# Pairing a minibinder with an exposed strand of MreB

An arginine on an exposed β-strand marked this site on MreB, the bacterial rod shape-determining protein. The starting design was a 67-residue minibinder. All structures and binding outcomes here were computed, not measured.

Target: MLQSLLPVYYVQLSPAEVSVLNVKSNVRVRDLPEVALSPGATPSVLAVGRAARQAAAQSGGSWANPFGHPRSLVSDFVLAEAVLKHFVIQAAPAGWKRLMTPSPRMVIHPLGDPEGGYTQVEIRALRELGVATGAAHATVWQGRPLTREELQSGAFPAEGRVLL

Starting design: MRVYSFRLDGDTVEVRVYVREKEDGGREYYEILLIKKRADGSVFSVTYDVDGDSVDLEDFIFSIVYR

A model of the two together, with the target as the first chain:
């Protein structure tokens, strides 16, 4: 009962773009998954999204893409959480509707095709990232993009697999 | 393209709305760029993809600006 009532967020990850689809509302939120940090010993987040590099340059700070490393799906969990939480908040219902809405289940779909597949550490990092950004449950999918019906039902197709 | 600008307690929000045609002849599909500059100087941006058949555009813009 409870899982069939949970909202579903479909999170697609690539170096060039992170997107979050709220399946119920059919609202998709996306941008370049870059984050800018202030200079100094205790950096703060200056920007998330397409403006991050410019913000870093203007402040003398740094920027990073935690999903953009050539050999690791999540190169910095703290920064990945900051980036993804930004999109999850924007995909959520606004105002009072958010108070009436339970935490979503997330289907996290890394879009890469790394040689040798994703490591178990990477898969666990994605599940933990989902929970850290507000999911009640996180499932990691590899395969073709899922349809709304597949996401709602949780009946994933044979043309891919749920990564454990 | 439409551009909206808002000022909220020192925050500045710019919203750019691009209209896209649906292939199947339905109503409009909106691509909405939101850029928010906060009073502390931090900057956040996202793009929304929204089916025009599912929302009232002005209500949606209000909801993301005053979030």
């Amino acid at each position: 009962m409870l899982q069939s009532l949970l909202p579903v967020y479909y999170v697609q990850l690539s170096p060039a773009e992170v997107s979050v689809l709220n399946v119920k509302s059919n609202v998709r939120v996306r941008d370049l998954p870059e984050v800018a940090l202030s200079p100094g010993a205790t950096p703060s987040v200056l920007a998330v999204g397409r403006a991050a590099r410019q913000a870093a340059a203007q402040s003398g700070g740094s920027w990073a893409n935690p999903f953009g490393h050539p050999r690791s799906l999540v190169s910095d969990f703290v920064l990945a959480e900051a980036v993804l939480k930004h999109f999850v908040i924007q995909a959520a219902p606004a105002g009072w509707k958010r108070l009436m809405t339970p935490s979503p289940r997330m289907v996290i779909h890394p879009l890469g095709d790394p040689e040798g597949g994703y490591t178990q550490v990477e898969i666990r990092a994605l599940r933990e990232l989902g929970v850290a950004t507000g999911a009640a449950h996180a499932t990691v999918w590899q395969g073709r993009p899922l349809t709304r019906e597949e996401l709602q039902s949780g009946a994933f197709p044979a043309e891919g697999r749920v990564l454990l | 393209m439409r551009v909206y600008s808002f000022r909220l307690d020192g925050d500045t929000v710019e919203v750019r709305v691009y209209v896209r045609e649906k292939e199947d002849g339905g109503r409009e599909y909106y691509e909405i760029l939101l850029i928010k500059k906060r009073a502390d100087g931090s900057v956040f941006s996202v793009t929304y993809d929204v089916d025009g058949d599912s929302v009232d555009l002005e209500d949606f813009i209000f909801s993301i600006v005053y979030r």

That arginine was the target's R30, which formed salt bridges with binder E31 and D49. The binder's fourth strand paired with the target backbone at R28 and R30, and again at L46 and V48. Each candidate was built on the baseline, the best design so far.

## 1. V43L/D49E

Given V43L/D49E, the model expected diminished binding. Both positions lay on the binder's fourth strand and kept their backbone pairing. L43 added contact with target A47, and E49 retained the salt bridges to R28 and R30. However, binder S42 left target L46, and binder S45 lost its backbone hydrogen bond to H86, suggesting a poorer fit there.

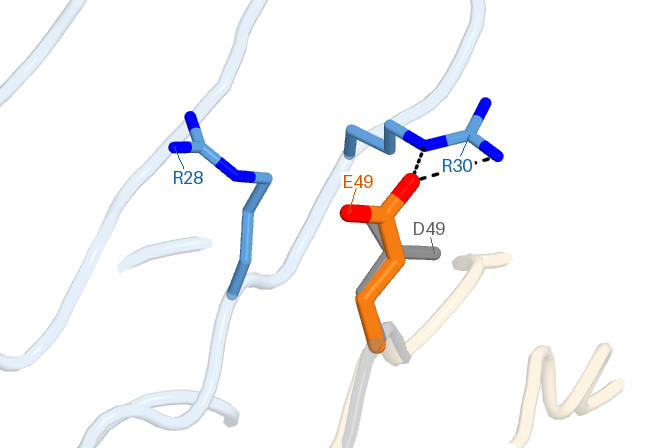
D49E beside target R28 and R30, with the old side chain gray, the new one orange and target residues blue. Only one of the repeated predictions is pictured each time, with dashes for its possible hydrogen bonds; some don't hold up in repeat predictions, and the text doesn't count them.

## 2. S42M/S45E

S42M/S45E was flagged as probably looser than the baseline. M42 only grazed the target where serine had rested against L46. E45 gained a salt bridge to target R50 but gave up serine's hydrogen bonds to D31, H86 and the R50 backbone. A long acid may have fitted badly beside the acidic D31.

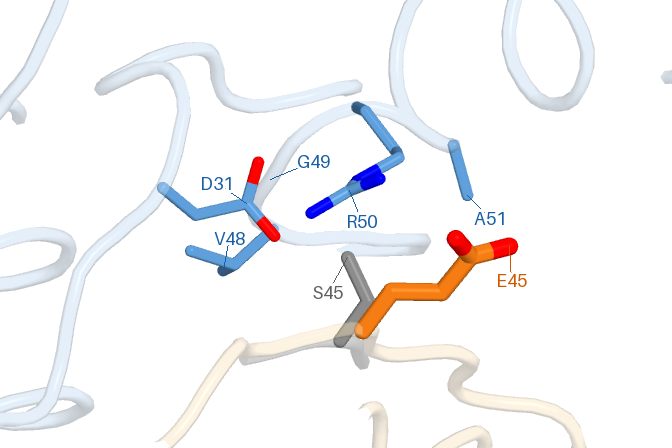
S45E near target D31, V48 and R50.

## 3. D49N/F60R

With D49N/F60R, predicted binding weakened sharply, and the model could not place the binder reliably. The swaps removed the charge facing target R28 and R30 and replaced the helix phenylalanine covering target V27 with a cation. Either could have been costly.

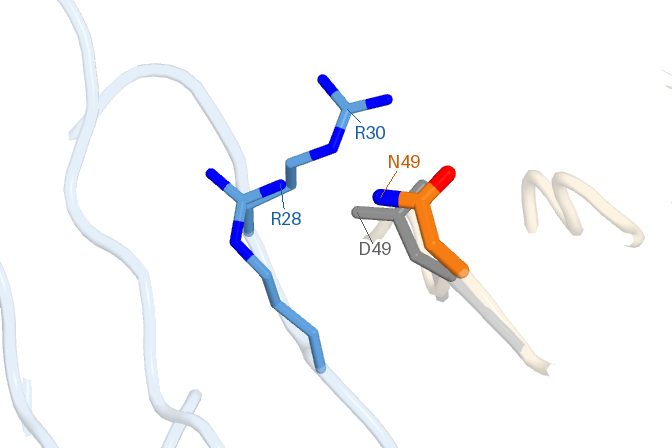
D49N, laid onto the earlier design's pose, with target R28 and R30.

## 4. D49E

Relative to the baseline, D49E weakened the predicted association. The longer acid kept its backbone pairing and salt bridges and lay more closely along target R28, while binder D51 gained a hydrogen bond to N26. These contacts did not explain the decline.

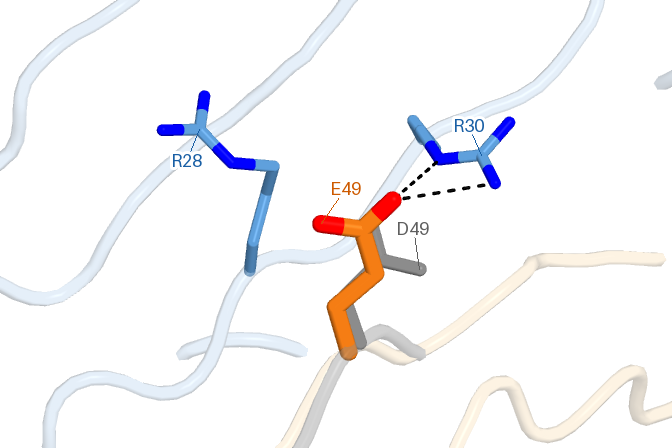
D49E with target R28 and R30.

## 5. E31G/R67A

Given E31G/R67A, the model expected greatly diminished binding, and it found no dependable pose. E31, on the binder's third strand, had bridged to target R30. The terminal R67 had hydrogen-bonded to the backbone of target I89 and A92, at a helix end where exposed carbonyls suit a cation. Glycine might also have destabilized the binder's sheet.

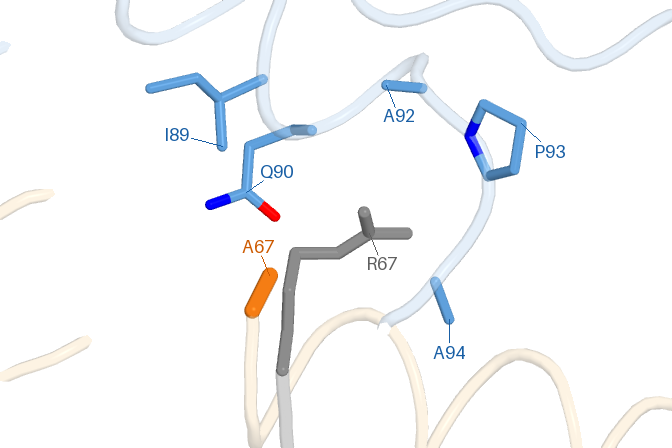
R67A near target I89, Q90, A92 and A94.

## 6. S45H/D49Q

S45H/D49Q was flagged as probably far looser than the baseline. Binder H45 took over V43's backbone pairing with target L46 and V48, while Q49 paired with R30 instead of R28 and made no salt bridge. The strand had apparently slipped by two residues, perhaps because histidine could not fit in serine's place.

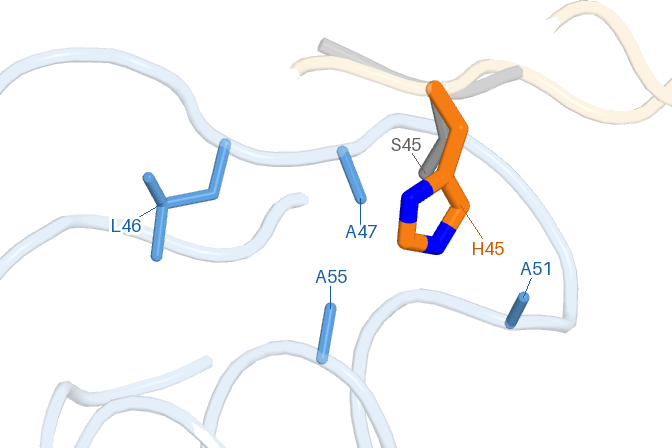
S45H, with the old binder laid onto the new pose, near target L46, A47 and A51.

## 7. E31K/S45Y

With E31K/S45Y, predicted binding fell steeply, leaving no trustworthy pose. Lysine put a positive charge where glutamate had met target R30, and tyrosine put a large ring where serine had bonded to D31. Repulsion and crowding were both plausible causes.

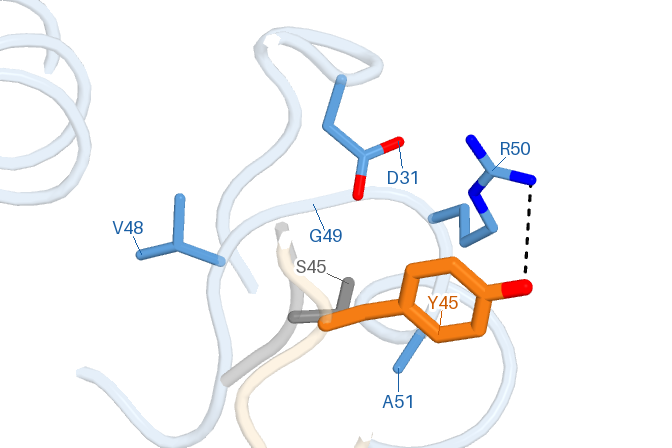
S45Y with target D31, V48 and R50.

## 8. E31Q/L33N

Relative to the baseline, E31Q/L33N left the predicted association about the same. On the binder's third strand, the salt bridge to target R30 and leucine's contact with R50 both dwindled to glancing touches. Neither seemed essential, although a new hydrogen bond from binder R67 to the Q90 backbone may have compensated.

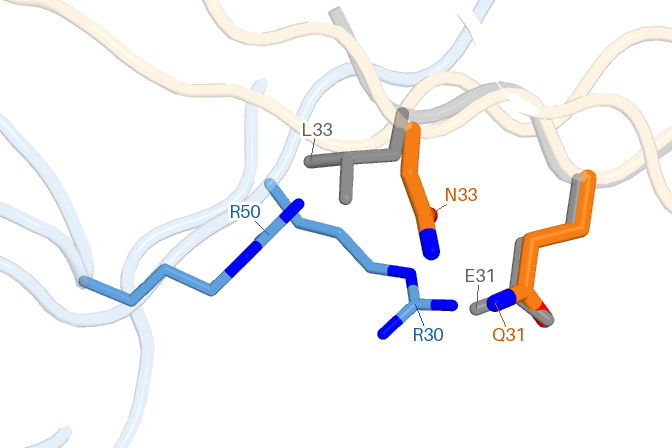
E31Q/L33N facing target R30 and R50.

## 9. T47W/D49Y

Given T47W/D49Y, the model expected much poorer binding. Both aromatics kept their backbone pairing, but W47 exchanged threonine's hydrogen bond to target R50 for simple contact, and Y49 lay against R28 and R30 without salt bridges. Binder E31 also lost R30, and V43 unpaired from target V48. The rings may have crowded the arginines while offering no countercharge.

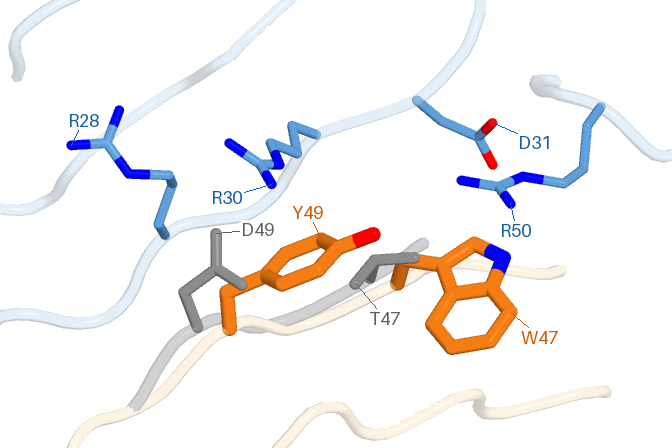
T47W/D49Y among target R28, R30, D31 and R50.

## 10. S45T

S45T was flagged as probably tighter than the baseline. Threonine kept serine's hydrogen bonds to target D31, V48, R50 and H86, and added close contact with R50. Binder R67 also gained a bond to the Q90 backbone. Threonine offers a hydroxyl with just one extra methyl and favors β-strands, which may explain why it suited a position where candidates carrying larger residues had fared poorly. S45T was carried forward.

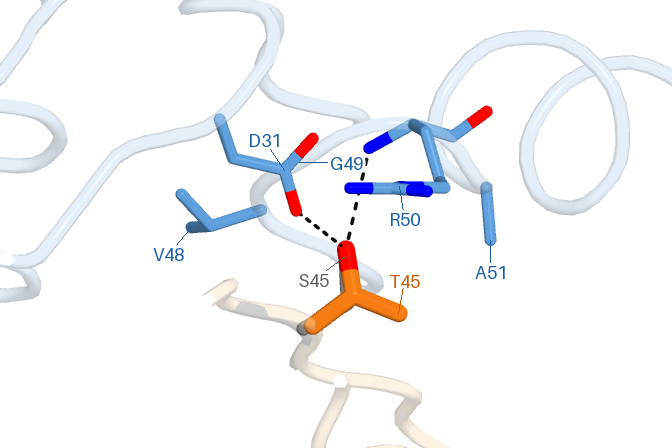
S45T with target D31, V48 and R50.

## 11. F44L

With F44L, predicted binding weakened. On the binder's fourth strand, phenylalanine had touched target V45, V48 and H86, whereas leucine no longer reached V45. Binder R67 also lost its bond to the Q90 backbone. The broad ring probably filled this largely nonpolar patch better.

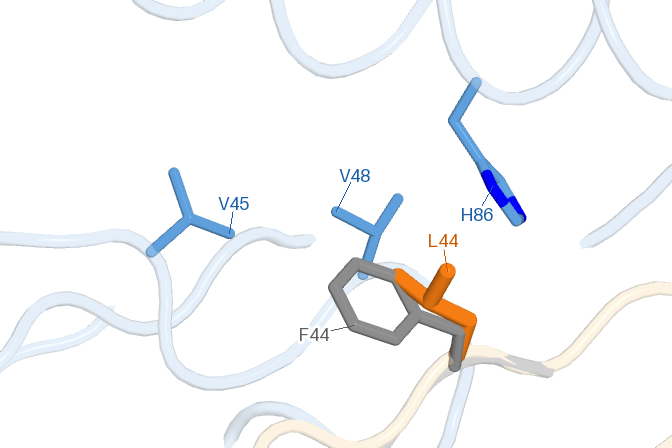
F44L against target V45, V48 and H86.

## 12. L33Y/F60A

Relative to the baseline, L33Y/F60A weakened the predicted association. Y33 lay against target R50 as leucine had, but A60 could not maintain the helix's contact with target V27. That lost hydrophobic cover was the likelier cause, though the swaps were not separated.

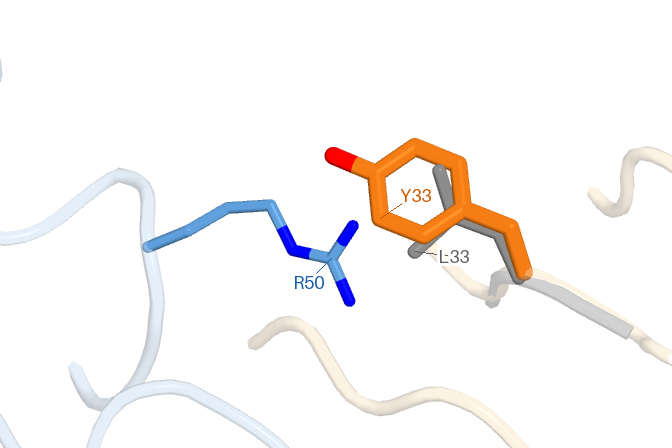
L33Y beside target R50.

## 13. L33F/D49E

Given L33F/D49E, the model expected essentially unaltered binding. F33 preserved contact with target R50. In this baseline D49 bridged only to R30, whereas E49 reached R28 too, and binder D51 bonded to N26. The added contacts brought no clear benefit, and the baseline stood.

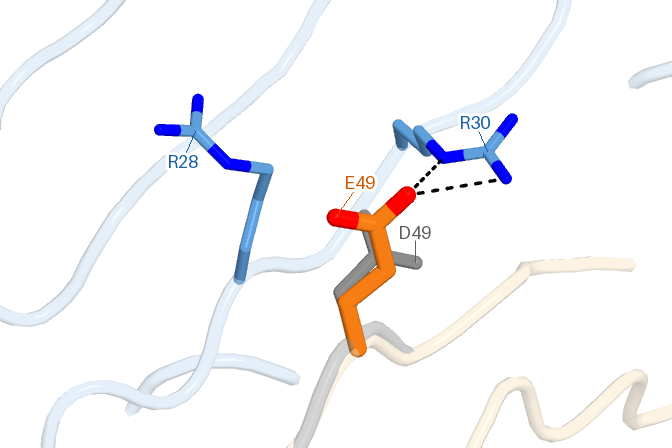
D49E between target R28 and R30.

## 14. T47I/D49E

T47I/D49E was flagged as probably tighter than the baseline. I47 kept the backbone pairing with target R30 and traded threonine's hydrogen bond to R50 for nonpolar contact with both arginines, whose aliphatic stems can suit a branched hydrophobe. E49 bridged to R28 and R30, and binder D51 bonded to N26, although V46 lost its backbone bond to target D31. Earlier D49E candidates had not improved, which hinted at isoleucine or the combination, but T47I was never tried alone. Both swaps were carried forward.

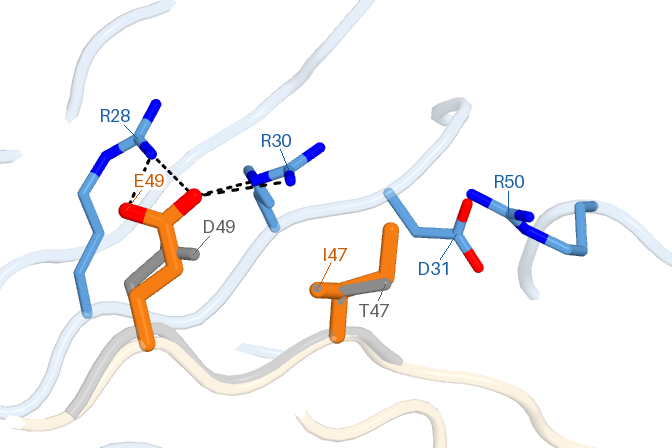
T47I/D49E with target R28, R30, D31 and R50.

## 15. L33F/I35T

With L33F/I35T, predicted binding held steady. On the binder's third strand, T35 made a hydrogen bond to target R50 where isoleucine had made no lasting contact. Meanwhile F33 only brushed R50, and binder I47 lost touch with it. Gain and loss may have cancelled, and neither swap was kept.

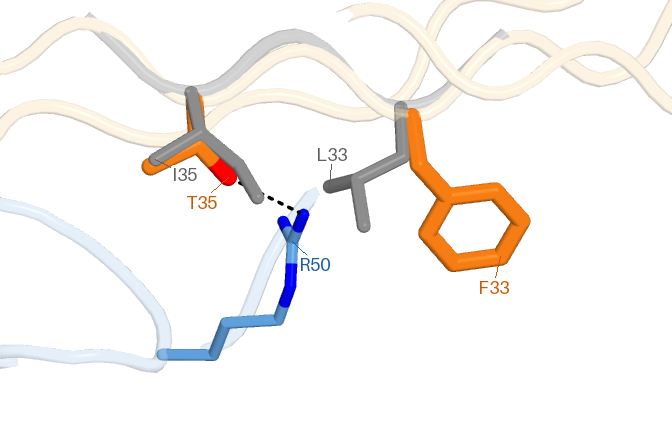
L33F/I35T near target R50.

## 16. R7I/F44L

Relative to the baseline, R7I/F44L greatly weakened the predicted association. L44 again missed target V45 while keeping V48 and H86. Position 7, on the binder's first strand, had no lasting target contact with either side chain. The drop exceeded that for F44L alone on an earlier baseline, and the contacts did not explain the difference.

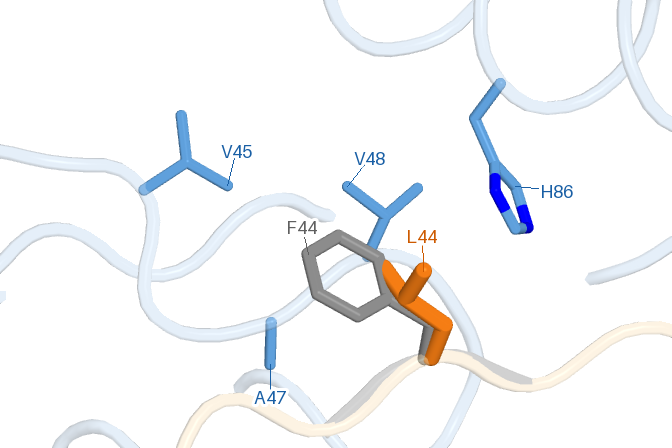
F44L with target V45, A47, V48 and H86.

## 17. D40N

Given D40N, the model expected roughly unaltered binding. Neither residue in this binder loop made sustained contact with the target, so removing the charge probably mattered little. The baseline was retained.

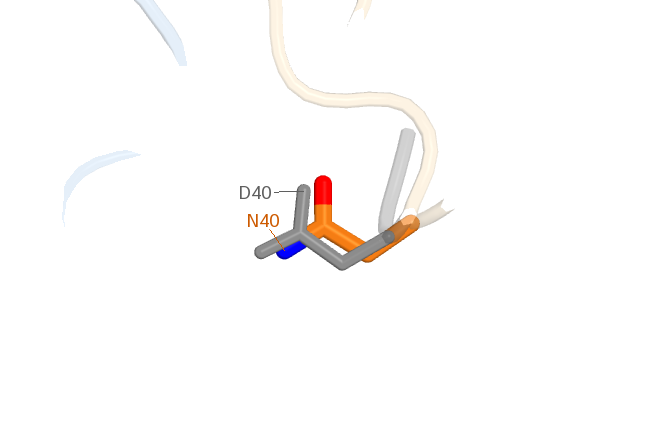
D40N, with no target residue close enough to draw.

## What the predictions favored

The best design was candidate 14, carrying S45T/T47I/D49E. It was predicted to bind far better than the start, with a confidently modelled interface.

Final design: MRVYSFRLDGDTVEVRVYVREKEDGGREYYEILLIKKRADGSVFTVIYEVDGDSVDLEDFIFSIVYR

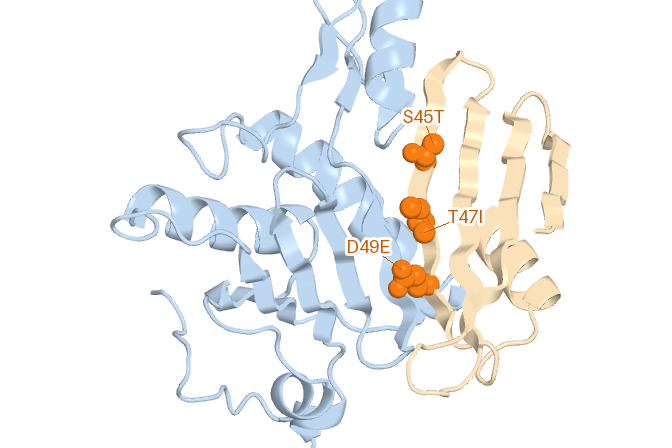
The final complex, with the target pale blue, the binder pale orange and side chains that differ from the start as orange spheres.

The predictions favored a binder strand held in register with target R28, R30, L46 and V48. Along it, they preferred phenylalanine to leucine at binder position 44, and a small hydroxyl residue, best threonine, at 45 beside target D31 and R50. Isoleucine at 47 with glutamate at 49 best suited the target's arginines, although glutamate was no improvement by itself.

Binder V46 and Y48, near target V29 and Q90, also carried the interface but were never varied. F60 over target V27 and R67 at the helix end looked worth keeping, on evidence from paired swaps only. Binder positions 33, 35 and 40 appeared tolerant, and position 31 accepted glutamine.

The predictions argued against large side chains at 45, an uncharged residue at 49, tryptophan at 47, and glycine or lysine at 31, though each was tried only alongside another swap.